The starting design was a nanobody (VHH) set against phosphinothricin N-acetyltransferase from Suttonella. Residues are numbered sequentially along each chain, without an antibody numbering scheme.

Target sequence: MTYQIRSYQPEDAAAIAEIFAYYVCHTTISFAETAPDAAQTAALAEDIRALSPYFVAELEGEVMGYAYAKPWGKMAGFARTYESTIYLRHSRDKALCKGMGEALYKALIEGIAAQSKVRSLYGVVVADNLPSHRLHEKLGFTKAAVLTDIGYKQGQWLDLWYWRYDFY

Starting nanobody: QVQLQESGGGLVQAGGSLRLSCAASGNISSIFGMGWYRQAPGKEREFVAGIYDTSTFYADSVKGRFTISRDNAKNTVYLQMNSLKPEDTAVYYCAARVAGVSGNYWGQGTQVTVSS

A model of the two together, with the target as the first chain:
Amino acid sequence: MTYQIRSYQPEDAAAIAEIFAYYVCHTTISFAETAPDAAQTAALAEDIRALSPYFVAELEGEVMGYAYAKPWGKMAGFARTYESTIYLRHSRDKALCKGMGEALYKALIEGIAAQSKVRSLYGVVVADNLPSHRLHEKLGFTKAAVLTDIGYKQGQWLDLWYWRYDFY
Amino acid sequence: QVQLQESGGGLVQAGGSLRLSCAASGNISSIFGMGWYRQAPGKEREFVAGIYDTSTFYADSVKGRFTISRDNAKNTVYLQMNSLKPEDTAVYYCAARVAGVSGNYWGQGTQVTVSS
């Protein structure tokens, strides 16, 4: 029994909200202080899907992770530079979900390449999220920048690392 | 190190067909996606078609006319181009996406010219 990568469906929004809420409430991985609910997650997903592929990883009917991207910023000059988002369910069976983050990110990379003229994709990772750093490195991203003391959460100042993937 | 060799380009009348081939060699076990891009004079290289695992992807301008396929035993991808139009005239490049490296490995390109 193995996970499958497929496109987001509106029914996934509740599971996605649950996955993200863990990281908001219990970690410094997301700088958000409040997590969107299922309805807010679904509304955001429709905005995202207008511009980017949106994939989920599913094991036996349960959503175990998701990935999408969006333009770096609102100005037209950023339209060809995207920022990725990828999260895996915290409580997942790690043996059954081995390689899932890599598979999900590869699908996102291929989907972006096919859908748009995007030149680069940035992953933004808090400094102490070592599994995410290893995943970005494994996929061929290179370190582009570090912004020190850019976030504050759980009583500590946090650094962000910017990982860059070039499509061409 | 991956090497890509395209073949099958040429001159064809509008409405005609061509089949492009791209054979991959070298460190092919690390390839996770393959596809085709094209570049017309004075324009940027643009995506045409791609294949990842069992999924295929197409640019809107070629959907319904072009088909990508893969022969895993030969490490070769094919692009069947039907109902060709003058605006399809370009150099077509095979591309391979490799784990651990950003961007594509590229072939040398093959010219496709569609006359009206």

The nanobody's F32 (CDR1), Y52 and F57 (CDR2) and F47 (framework) lay against the target helix spanning K106 to A114. In CDR3, R97 formed a salt bridge with that helix's E110, while G100 and S102 to N104 hydrogen-bonded to the backbone of target K138, G140, D166 and F167. Framework E44 paired with target R80.

All structures and binding effects here are computed predictions that only experiments could confirm. Each mutant was built on and compared with the reference, the best design up to that point.

## Mutant 1: Y52→V

Y52→V in CDR2 was predicted to be very helpful. The tyrosine had hydrogen-bonded to the backbone of target A103 and leaned on K106, A107 and E110. Valine kept only K106 and E110, but the nanobody's F47 now reached E110 and its F57 reached A107. A compact side chain may have let these neighbours settle against the helix. This mutant became the reference.

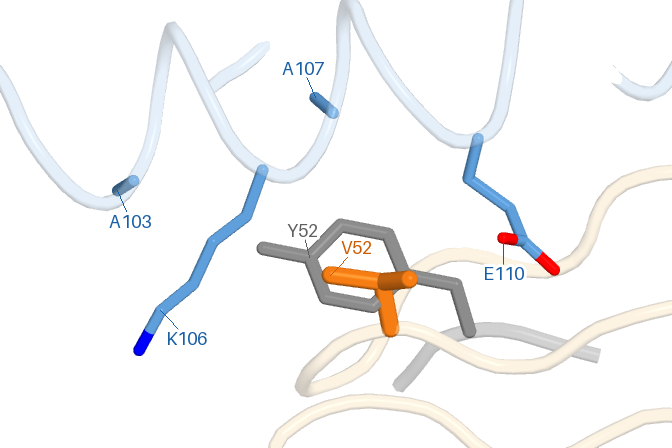
Y52→V beside target A103, K106, A107 and E110, with the old side chain gray, the new one orange and target residues blue. Each close-up shows one of several predicted models, with close polar atoms joined by dashes; the discussion ignores those that don't recur across predictions.

## Mutant 2: S55→L

S55→L, also in CDR2, was expected to help. Serine had no lasting contact, whereas leucine rested on I5 in a target strand. Pairing these nonpolar side chains probably outweighed the loss of the hydrogen bond from nanobody N104 to target F167. The leucine was carried forward.

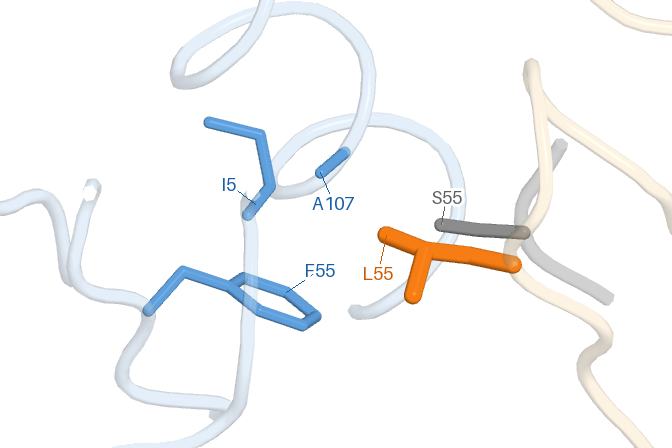
S55→L with target I5, F55 and A107.

## Mutant 3: G100→I

The CDR3 mutation G100→I was predicted to be harmful and was dropped. Both residues made the same backbone hydrogen bond with target K138, so the contacts do not explain the result. A branched side chain may restrict a loop shape that glycine adopts easily.

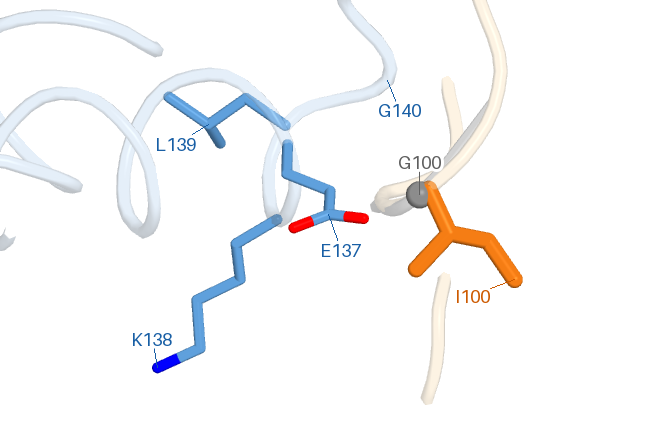
G100→I next to target E137, K138, L139 and G140.

## Mutant 4: N104→P

N104→P in CDR3 was expected to hurt. Asparagine had only grazed target F167, and proline merely brushed F167 and Y168. Nearby, however, nanobody S102 lost its hydrogen bond to target G140 and its packing against Y165 and D166. The rigid proline plausibly distorted the loop, and N104 stayed.

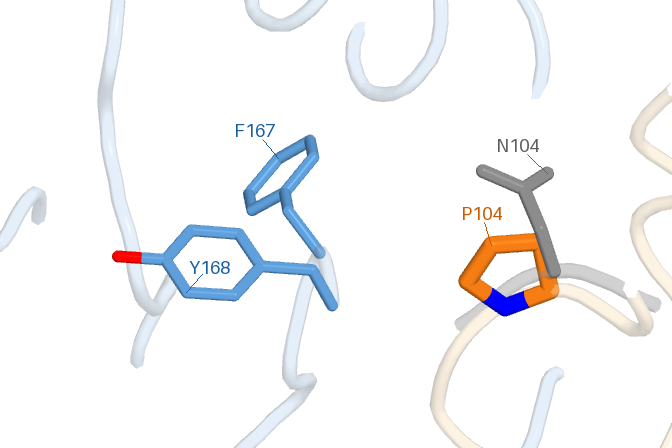
N104→P near target F167 and Y168.

## Mutant 5: G33→S and A99→S

Together, G33→S in CDR1 and A99→S in CDR3 were predicted to be helpful. Where glycine had made no stable contact, S33 hydrogen-bonded to target E110, although nanobody F47 lost its contact with that glutamate. A99 had skimmed target K138, and S99 lightly touched K106 and L139 as well. A hydroxyl suits a carboxylate, so the new bond is a plausible cause, but neither mutation was tested alone. Both entered the reference.

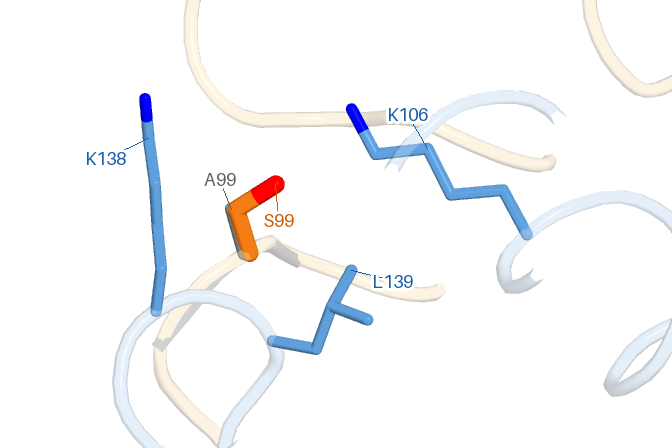
A99→S with target K106, K138 and L139.

## Mutant 6: F57→N

F57→N in CDR2 was expected to hurt badly. The phenylalanine ring had covered target F55, E110, G111 and A114, and asparagine retained only A114. Glycine and alanine leave a shallow, nonpolar patch on a helix, which a small polar side chain would cover poorly. F57 was kept.

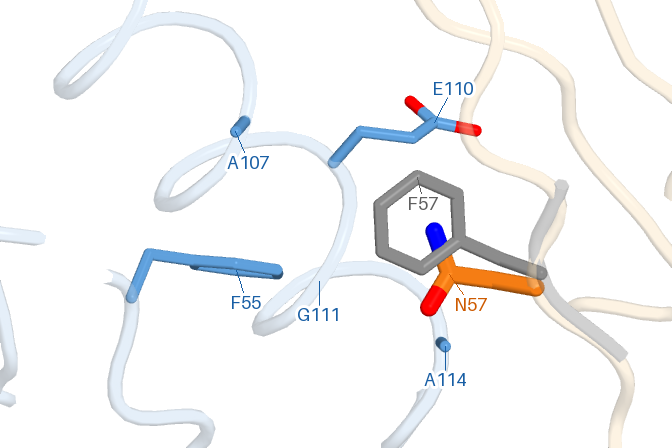
F57→N facing target F55, A107, E110, G111 and A114.

## Mutant 7: S99→P and N104→Y

The CDR3 pair S99→P and N104→Y was predicted to be very harmful. Of the serine's faint target contacts, proline kept only K138. Tyrosine traded light contact with target F167 and Y168 for a hydrogen bond to E110, while the salt bridge from nanobody E44 to target R80 disappeared. That distant loss suggests a shift of the whole nanobody, though the blame cannot be assigned to either mutation. Neither was retained.

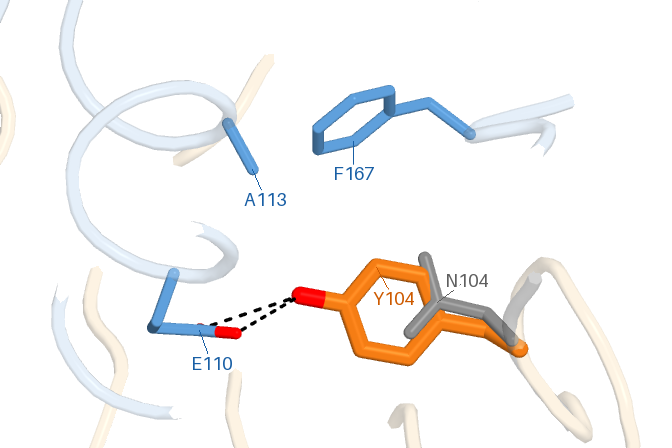
N104→Y with target E110, A113 and F167.

## Mutant 8: F57→L

F57→L was expected to hurt, though less than asparagine had. Leucine held on to target E110 and A114 but let go of F55 and G111. New packing by nanobody S33, V52 and L55 on target E110, A107 and F55, respectively, did not compensate. Both substitutions at this position suggest that the patch favors a broad ring, so phenylalanine remained.

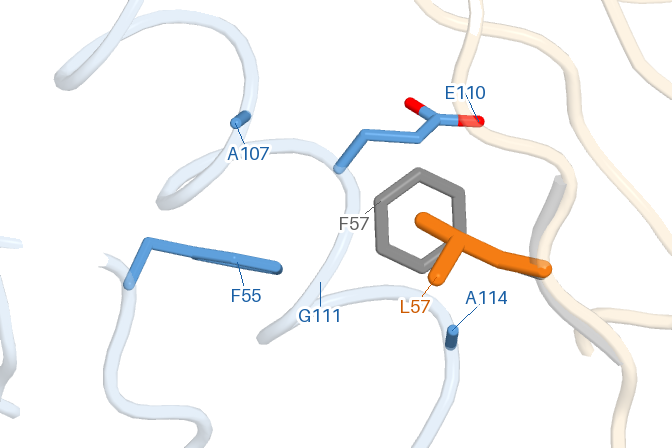
F57→L facing target F55, A107, E110, G111 and A114.

## Mutant 9: F32→R and S33→D

Combining F32→R and S33→D in CDR1 was predicted to be strongly harmful. Arginine lay against target K106, as phenylalanine had, and added L139. Aspartate lost the serine's hydrogen bond to target E110 and only brushed K106. Repulsion from E110 is plausible, as is an arginine sitting poorly beside a lysine, but this mutant could not separate them. The pair was discarded.

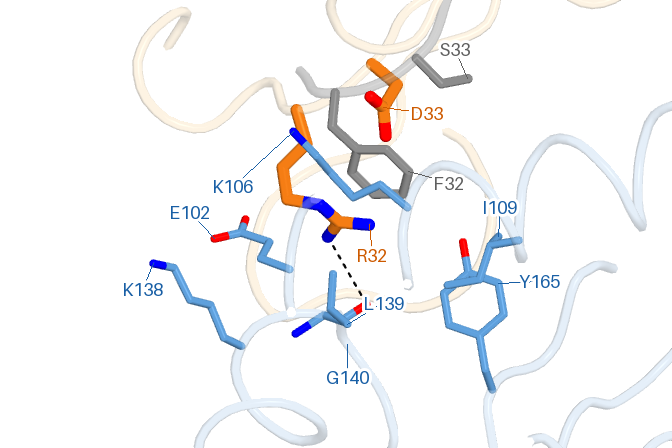
F32→R and S33→D amid target E102, K106, I109, K138, L139, G140 and Y165.

## Mutant 10: V52→R

V52→R was expected to hurt severely. Valine had packed against target K106 and E110; arginine touched K106 and A107 and formed no salt bridge with E110. A new hydrogen bond from nanobody S99 to target K106 did not rescue it. As with the original tyrosine, bulk probably fitted poorly here, now with a positive charge beside a lysine. Valine stayed.

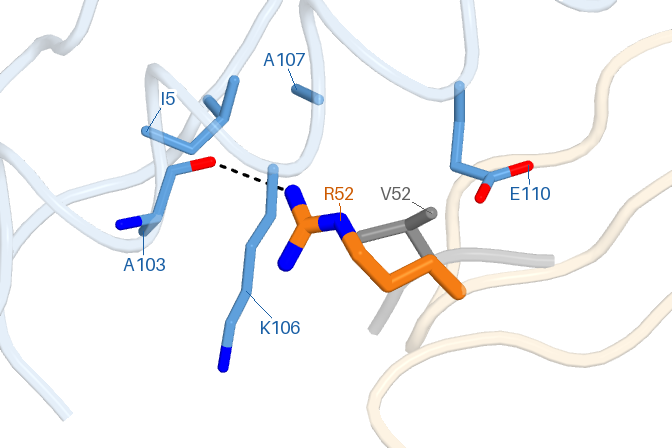
V52→R with target I5, A103, K106, A107 and E110.

## Mutant 11: S30→R

S30→R in CDR1 was predicted to be harmless, with no real benefit. Neither side chain made sustained contact with the target, which likely explains the indifference. The reference was unchanged.

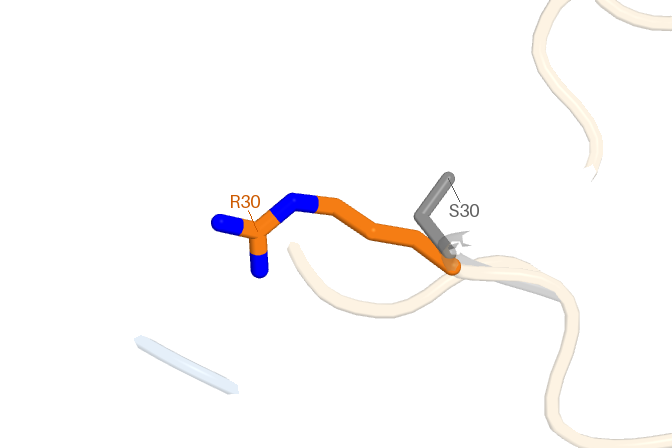
S30→R, with no target residue close enough to be drawn.

## Mutant 12: G103→S

In CDR3, G103→S was expected to hurt. The glycine backbone had hydrogen-bonded to target Y165 and D166, whereas serine barely reached D166 and Y168. Nanobody R97 also lost its hydrogen bond to Y165, and S102 its packing on Y165 and D166. Gains by nanobody F47, F57 and N104 were not enough. Such a close approach to the target strand probably requires glycine, which was retained.

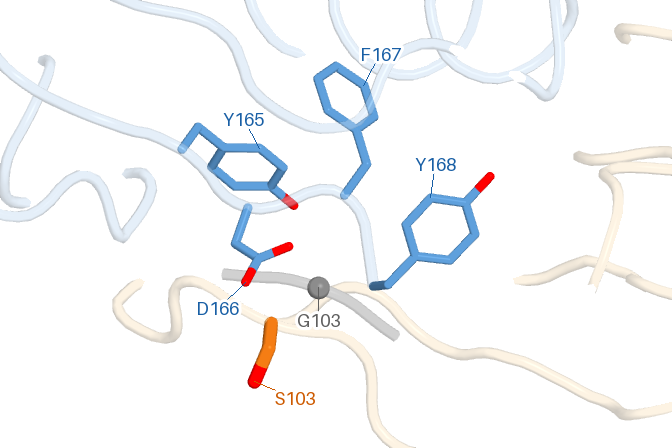
G103→S alongside target Y165, D166, F167 and Y168.

## Mutant 13: F32→R

On its own, F32→R was predicted to be harmful. Arginine preserved the packing on target K106 and formed a salt bridge with E102, but came close to the like-charged K138. Nanobody S33 lost its hydrogen bond to target E110, while gains elsewhere included a salt bridge from nanobody D53 to K106. The losses apparently prevailed, and F32 was kept. The larger penalty in mutant 9 suggests that S33→D had added harm of its own.

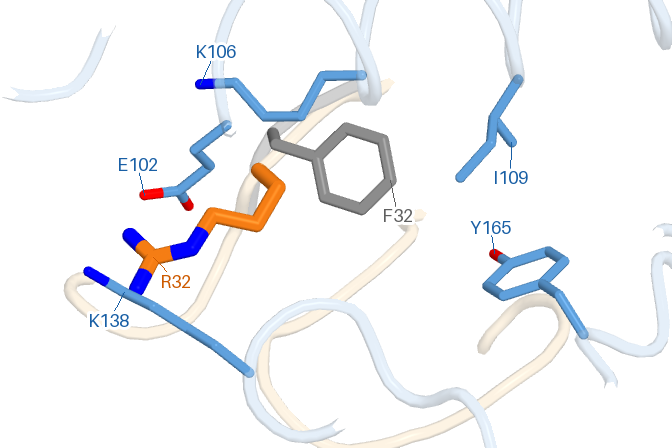
F32→R among target E102, K106, I109, K138 and Y165.

## Mutant 14: D53→L

D53→L in CDR2 was expected to make little difference. Aspartate had no persistent contact; leucine packed against target M1 and A103, and nanobody L55 gained target F55. These contacts may have been too peripheral to matter. The mutation was not adopted.

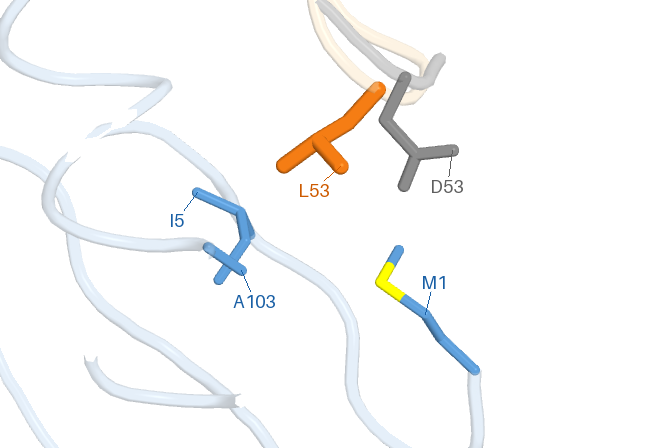
D53→L near target M1, I5 and A103.

## Mutant 15: S99→R

S99→R in CDR3 was predicted to be harmless but no improvement. Serine had lightly touched target K106, K138 and L139. Arginine formed a salt bridge with E102 while approaching both lysines, so attraction and repulsion may have cancelled, despite added contacts from nanobody F32, D53 and F57. S99 remained.

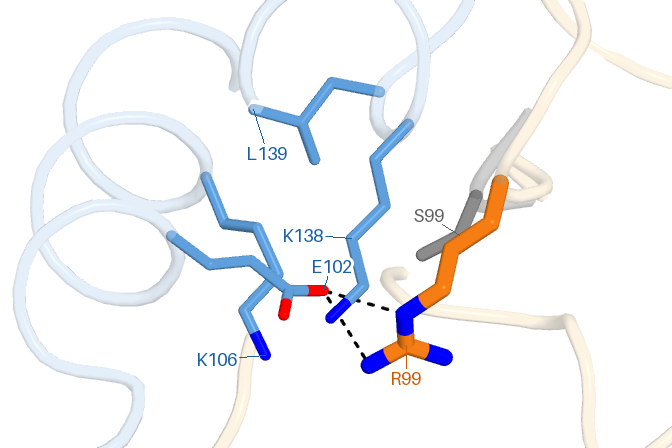
S99→R with target E102, K106, K138 and L139.

## The final design and the target's preferences

The best design was mutant 5, carrying G33→S, Y52→V, S55→L and A99→S. It was predicted to bind far better than the start, with a confidently modelled interface.

Final nanobody: QVQLQESGGGLVQAGGSLRLSCAASGNISSIFSMGWYRQAPGKEREFVAGIVDTLTFYADSVKGRFTISRDNAKNTVYLQMNSLKPEDTAVYYCAARVSGVSGNYWGQGTQVTVSS

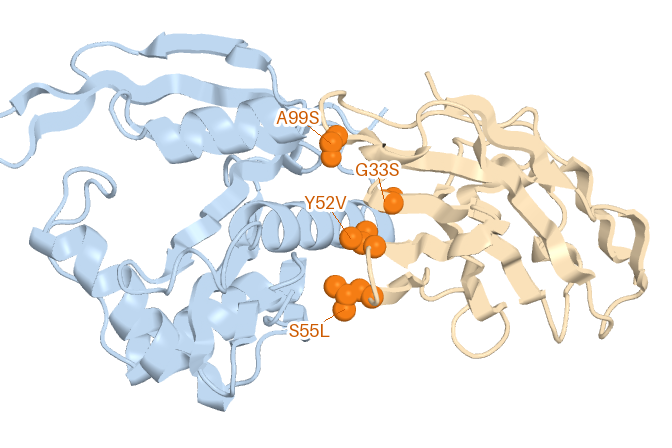
The final complex, with the target pale blue, the nanobody pale orange and side chains that differ from the start as orange spheres.

Along the target helix, the predictions favor a compact nonpolar residue at nanobody position 52, aromatic rings at 32 and 57, and a leucine at 55 to reach target I5. Target E110 is met by nanobody R97 and by S33, which was favored together with S99. The contacts from framework E44 and F47 to target R80, A113 and A114 were present in the final design, but those positions were never varied.

In CDR3, the predictions favor glycines at 100 and 103, with S102 between them, hydrogen-bonding to target K138, G140, Y165 and D166. They argue against proline at nanobody position 104, smaller side chains at 57, and arginine at 32 or 52 near the target's lysines. Extra contacts alone, as at 53 and 99, brought no predicted gain.